# Editing a nanobody against a DUF3718 protein

The starting design is a nanobody (VHH) of 112 residues that sits mainly by its CDR3 loop on a DUF3718 domain-containing protein from Alteromonadales. The target sequence may represent just one domain of that protein.

Target: MYLEKYMKILNIALASAIIATSYNAAATTYQFIPGNDAPGTKLCVEAVSGDLRGYREKIKEYHLKDKTVANKLECNGENIANFAARYDAMNTAVYINKYRKNRVSITDLAALNAKKKDLKDTVIITIN

Starting nanobody: EVQLVESGGGLVQAGGSLRLSCVASGIDVEDYTLAWYRQPPGNERDWVATIYGDGTKYADSVKGRFTVSRDNAKNTLYLQMNSLEPEDTATYYCWDILLNIWGQGTLVTVSS

Numbering runs sequentially along each chain and follows no antibody scheme. In CDR3, Trp95 and Ile97 rest against the target's Pro39, and Asn100 lies beside its Ala38. Leu98 reaches a hydrophobic patch formed by the target's Leu64, Val69 and Leu73. From CDR2, Tyr52 leans on the target's His63.

Every structure here, and every gain, loss or lack of change, is a computational estimate rather than a measurement. Each mutant is made from the baseline, the best design up to that point, and compared with it.

## Threonine in place of Ile97

With threonine in place of Ile97 in CDR3, the modelled interface improves. Isoleucine rests against the target's Pro39. Threonine keeps that contact, and its backbone forms a hydrogen bond with the backbone of the target's Gly40. The smaller, more polar side chain may let the two main chains approach each other. This mutant becomes the baseline.

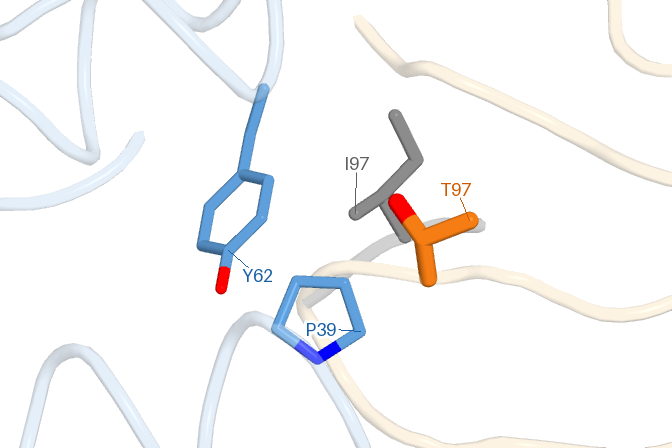
Threonine in place of Ile97 near the target's Pro39 and Tyr62, with the old side chain gray, the new one orange and target residues blue. In every panel, a dashed line is a polar contact in that particular model; some don't hold up in repeat predictions, and the text doesn't count them.

## Glutamate in place of Lys57

Glutamate in place of Lys57 in CDR2 is predicted to weaken binding sharply. The lysine has no steady contact with the target, yet reversing its charge leaves the nanobody without a reliable docked position. The contacts do not explain this, and the baseline keeps its lysine.

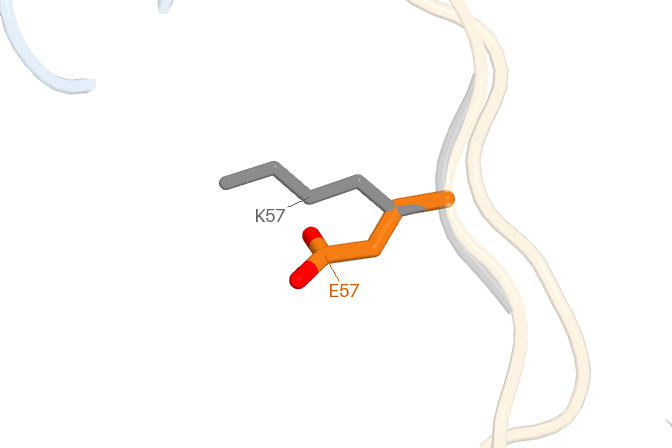
Glutamate in place of Lys57, overlaid on the baseline pose, with no target residue near enough to draw.

## Tryptophan in place of Asp31

The mutant with tryptophan in place of Asp31 is expected to be a much weaker binder. In the baseline, this CDR1 aspartate forms a salt bridge with the target's Lys65. Tryptophan removes the charge and adds a large ring system, and the complex can no longer be modelled with confidence. Either change could be responsible. Asp31 stays.

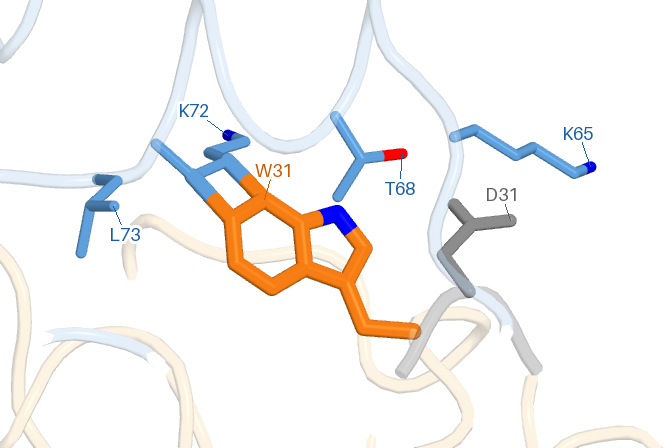
Tryptophan in place of Asp31, with the target's Lys65, Thr68, Lys72 and Leu73.

## Proline in place of Tyr32

Proline in place of Tyr32 in CDR1 leaves predicted binding about the same. The tyrosine lies against the target's Thr68 and Lys72, while proline makes no lasting contact. The nanobody shifts: its Thr33 gains a hydrogen bond to the target's Lys72, and its Leu98 trades the target's Leu64 for that same lysine. The gains and losses seem to cancel, and the edit is not carried forward.

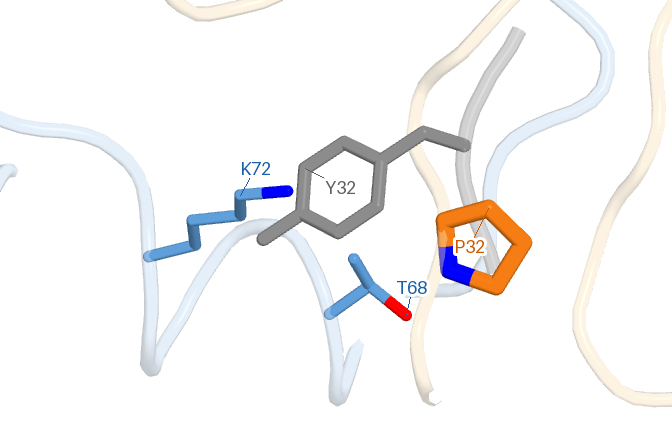
Proline in place of Tyr32, with the target's Thr68 and Lys72.

## Glycine in place of Asp54

Glycine in place of Asp54 is predicted to boost binding. Neither residue makes steady contact with the target, so the contacts offer no explanation. Glycine removes a negative charge and allows backbone angles that other residues resist, which might help CDR2 settle. The edit joins Thr97 in the baseline.

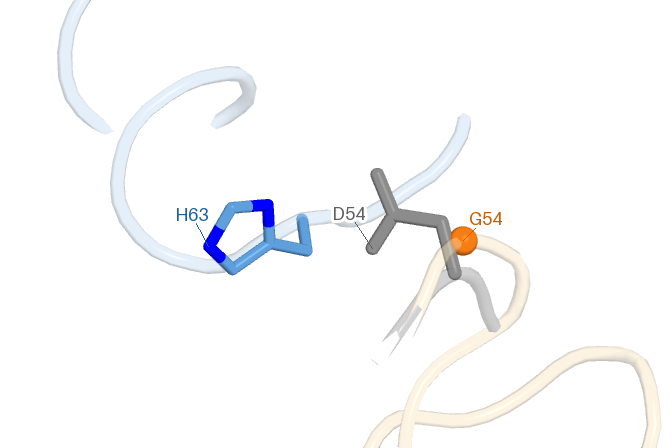
Glycine in place of Asp54, with the target's His63.

## Histidine in place of Asp31

With histidine in place of Asp31, the modelled interface deteriorates severely. Histidine is smaller than tryptophan and can form hydrogen bonds, but it cannot replace the negative charge that pairs with the target's Lys65. No dependable pose emerges, and the aspartate is retained.

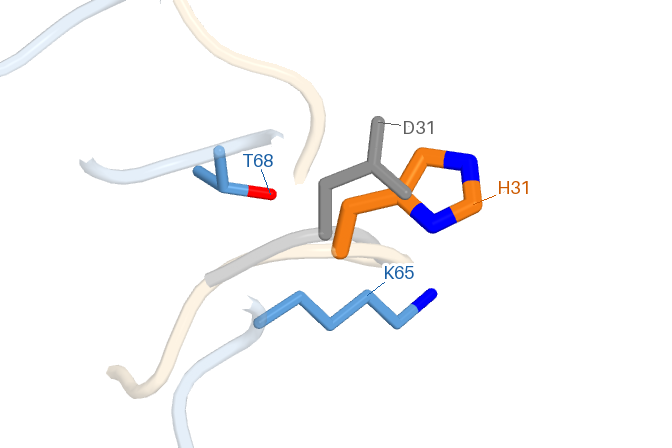
Histidine in place of Asp31, overlaid on the baseline pose beside the target's Lys65 and Thr68.

## Glutamine in place of Asp31

Glutamine in place of Asp31 is predicted to diminish binding greatly. Its flexible, polar side chain could in principle accept a hydrogen bond from the target's Lys65, yet the docking again becomes uncertain. Tryptophan, histidine and glutamine all lack the negative charge, which points to the salt bridge as an anchor. All are also larger than aspartate, so size may contribute. The baseline stands.

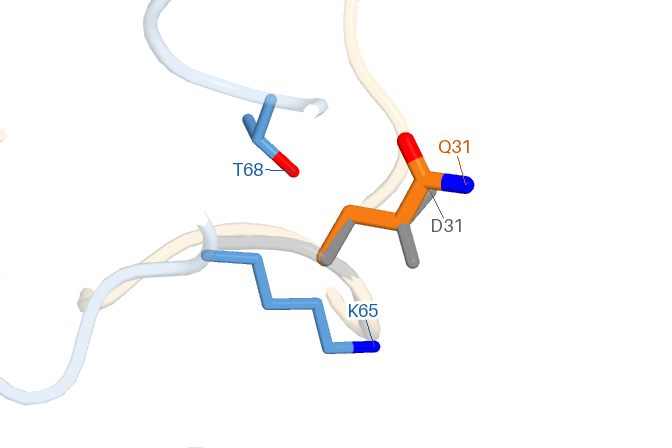
Glutamine in place of Asp31, overlaid on the baseline pose beside the target's Lys65 and Thr68.

## Isoleucine in place of Leu98

With isoleucine in place of Leu98 in CDR3, the nanobody is predicted to bind far more weakly. Leucine nestles among the target's Leu64, Thr68, Val69 and Leu73, whereas the mutant has no convincing placement. The two side chains have the same size and similar hydrophobicity, but isoleucine branches closer to the backbone. The patch therefore seems to select for shape, and Leu98 remains.

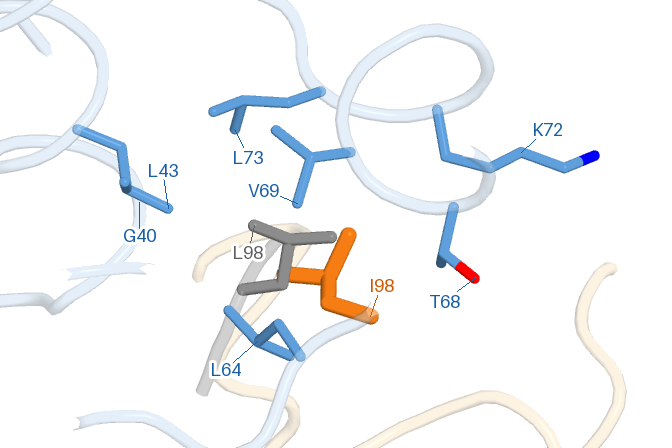
Isoleucine in place of Leu98, overlaid on the baseline pose among target residues including Leu64, Thr68, Val69 and Leu73.

## Histidine in place of Tyr32

Histidine in place of Tyr32 is predicted to strengthen binding. Like tyrosine in this baseline, it lies against the target's Thr68, and the backbone of the nanobody's Gly26 now gains a hydrogen bond to the target's Lys72. A compact ring may leave CDR1 room to make that bond while preserving the Thr68 contact that proline gives up. His32 enters the baseline alongside Gly54 and Thr97.

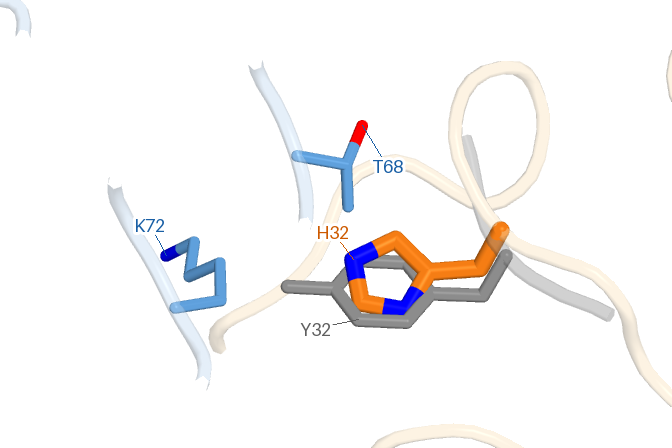
Histidine in place of Tyr32, with the target's Thr68 and Lys72.

## Asparagine in place of Tyr52

Asparagine in place of Tyr52 in CDR2 is expected to give a weaker binder. It still touches the target's His63, as tyrosine does, but the pose moves. The nanobody's Thr97 recovers its contact with the target's Pro39 and its backbone bond to Gly40, which have faded in the baseline.

Meanwhile, the nanobody's Asp31 backbone and Leu98 lose their hold on the target's Thr68, and its Thr33 loses a hydrogen bond to the target's His63 backbone. The broad tyrosine ring may help set the angle at which these contacts form. Tyr52 is kept.

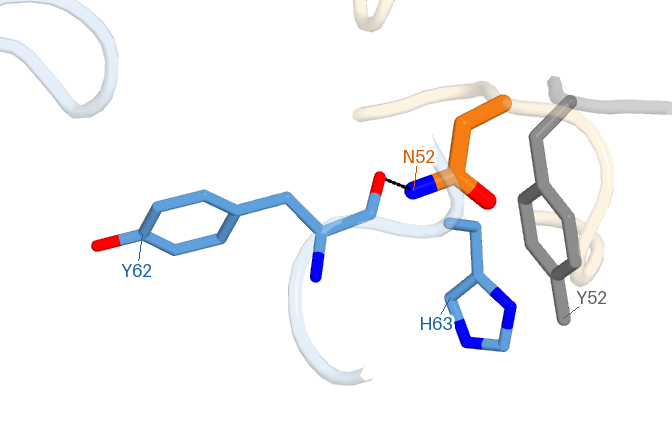
Asparagine in place of Tyr52, with the target's Tyr62 and His63.

## Lysine in place of Tyr52

The modelled interface deteriorates drastically with lysine in place of Tyr52. A flexible, positively charged chain replaces the flat ring that meets the target's His63, and the nanobody's position becomes uncertain. Lysine probably supports the histidine poorly, and the edit is dropped.

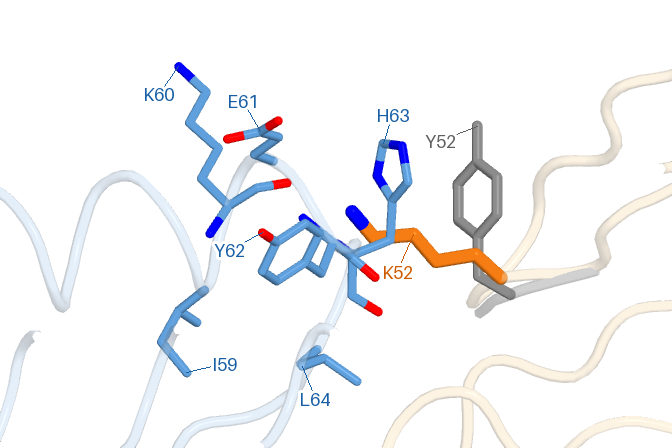
Lysine in place of Tyr52, overlaid on the baseline pose beside the target's stretch from Ile59 to Leu64.

## Leucine in place of Tyr52

With leucine in place of Tyr52, the mutant is predicted to bind much more weakly. The tyrosine's contact with the target's His63 gives way to a complex with no trustworthy pose, so hydrophobicity alone appears insufficient. Asparagine, which has a small planar group, suffers less than lysine or leucine. Together they suggest that the histidine prefers a flat partner, ideally a ring. The baseline keeps tyrosine.

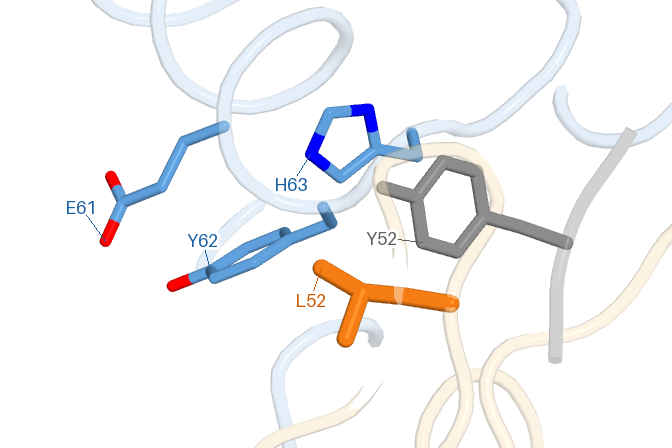
Leucine in place of Tyr52, with the target's Glu61, Tyr62 and His63.

## Phenylalanine in place of Leu99

Phenylalanine in place of Leu99 in CDR3 is predicted to weaken binding substantially. Leucine rests against the target's Lys72, presumably along the hydrocarbon part of that side chain. The mutant cannot be placed reliably, perhaps because the larger, rigid ring fits this spot poorly. Leu99 stays.

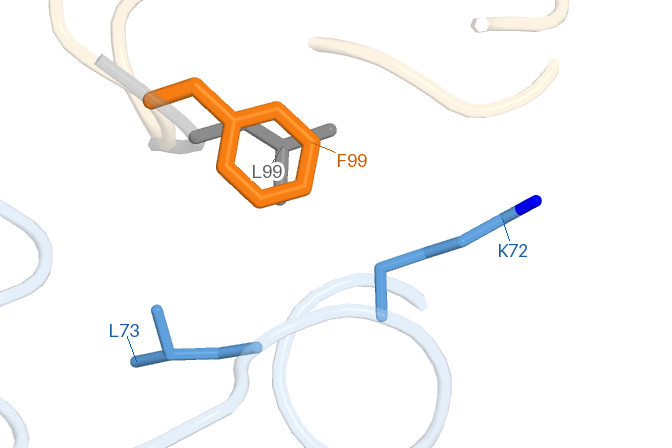
Phenylalanine in place of Leu99, with the target's Lys72 and Leu73.

## Glutamate in place of Lys57

On the present baseline, glutamate in place of Lys57 is predicted to boost binding. The lysine only grazes the target's His63, whereas glutamate forms a hydrogen bond with it, a natural pairing of carboxylate and imidazole.

The same edit was strongly unfavorable before the nanobody acquired Gly54 and His32. Those edits may have brought position 57 within reach of the target, or losing Asp54 may have made another acid in CDR2 tolerable. The mutants do not show which edit matters. Glu57 is carried forward.

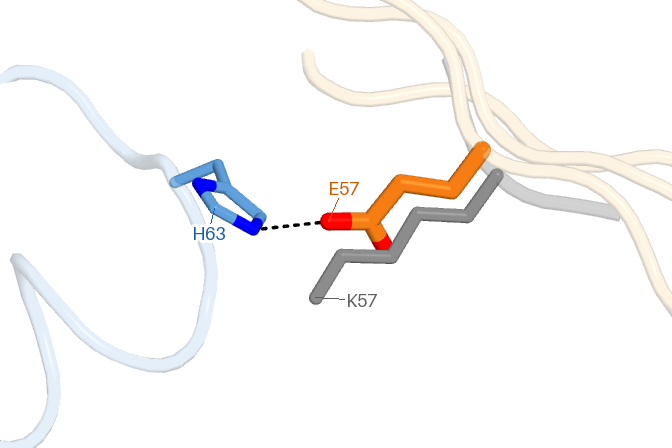
Glutamate in place of Lys57, with the target's His63.

## Asparagine in place of Thr97

Asparagine in place of Thr97 is expected to make a stronger binder. By now, threonine only brushes the target's Pro39, Gly40 and Leu64. Asparagine instead forms a hydrogen bond to the backbone of the target's Tyr62. Its amide extends a little farther than threonine's hydroxyl, which plausibly turns loose contact into a specific one. Asn97 becomes part of the baseline.

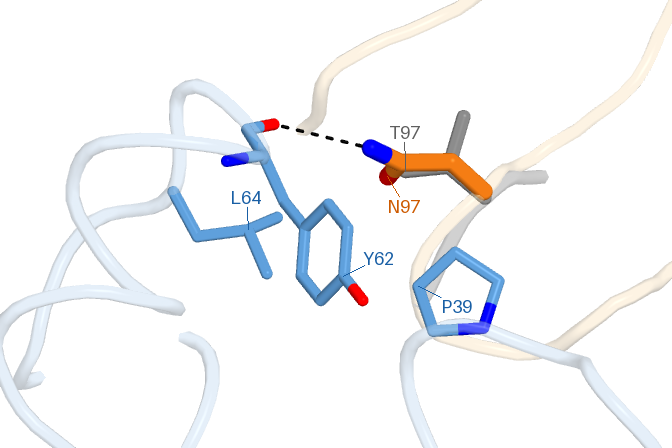
Asparagine in place of Thr97, with the target's Pro39, Tyr62 and Leu64.

## Histidine in place of Asn97

With histidine in place of Asn97, the modelled interface deteriorates markedly. The ring presses against the target's Pro39 and Tyr62, but asparagine's hydrogen bond to the Tyr62 backbone is gone. The nanobody's Thr33 bonds to that backbone instead of the target's His63, and its Leu99 picks up the target's Leu73. Its Asp31 backbone and Leu98 both lose the target's Thr68.

The losses match those seen with asparagine at position 52. Histidine's bulk probably displaces the neighboring contacts, consistent with a preference for small polar residues here. Asn97 is retained.

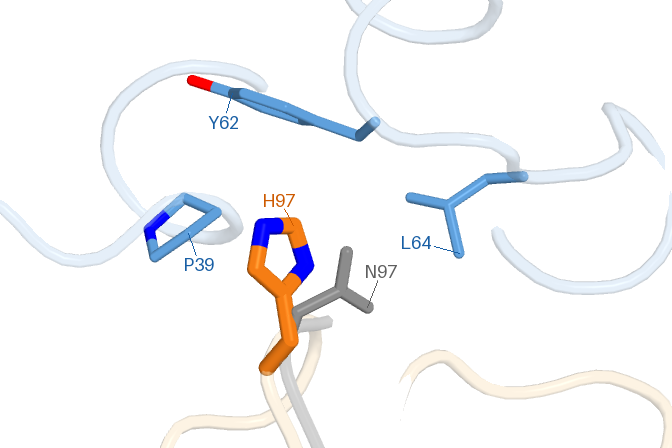
Histidine in place of Asn97, with the target's Pro39, Tyr62 and Leu64.

## Lysine in place of Leu99

Lysine in place of Leu99 is predicted to diminish binding severely. It would put a positive charge where leucine meets the target's Lys72, and the mutant finds no well-defined pose. Repulsion is a plausible contributor, but uncharged phenylalanine also fares badly, so leucine's size and shape probably matter too. The baseline is unchanged.

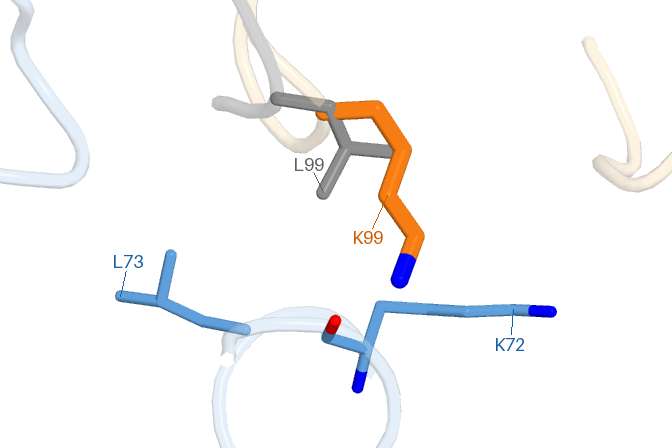
Lysine in place of Leu99, overlaid on the baseline pose beside the target's Lys72 and Leu73.

## The final design and what the target wants

The best design carries histidine in place of Tyr32, glycine in place of Asp54, glutamate in place of Lys57 and asparagine in place of Ile97. It is predicted to bind far more tightly than the starting nanobody, and its interface is modelled with confidence.

Final nanobody: EVQLVESGGGLVQAGGSLRLSCVASGIDVEDHTLAWYRQPPGNERDWVATIYGGGTEYADSVKGRFTVSRDNAKNTLYLQMNSLEPEDTATYYCWDNLLNIWGQGTLVTVSS

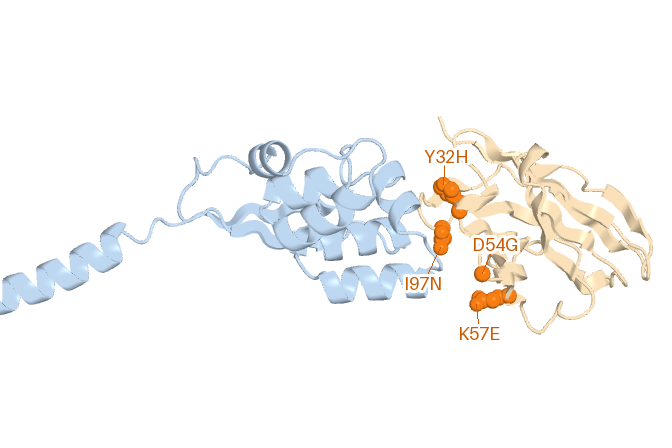
The whole final complex, with the target pale blue, the nanobody pale orange and the side chains that differ from the start as orange spheres.

The predictions favor a closely fitted hydrophobic center. The nanobody's Leu98 fills the patch made by the target's Leu64, Thr68, Val69 and Leu73, and its Leu99 lies against the target's Lys72. Trp95 and Asn100 of the nanobody cover the target's Pro39 and Ala38, though neither was varied.

Around that center, the models favor aspartate at binder position 31 to pair with the target's Lys65, and a compact ring at 32 against its Thr68. The target's His63 is best served by tyrosine at 52 and, once Gly54 and His32 are present, glutamate at 57. Position 97 suits a small polar residue, preferably asparagine, that can reach the target's Tyr62 backbone.

The predictions argue against larger, non-acidic residues at 31, non-aromatic ones at 52, a bulky ring at 97, and departures from leucine at 98 or 99, even one as mild as isoleucine at 98. They also disfavor new contacts gained at the cost of the nanobody's hold on the target's Thr68 and His63 backbone.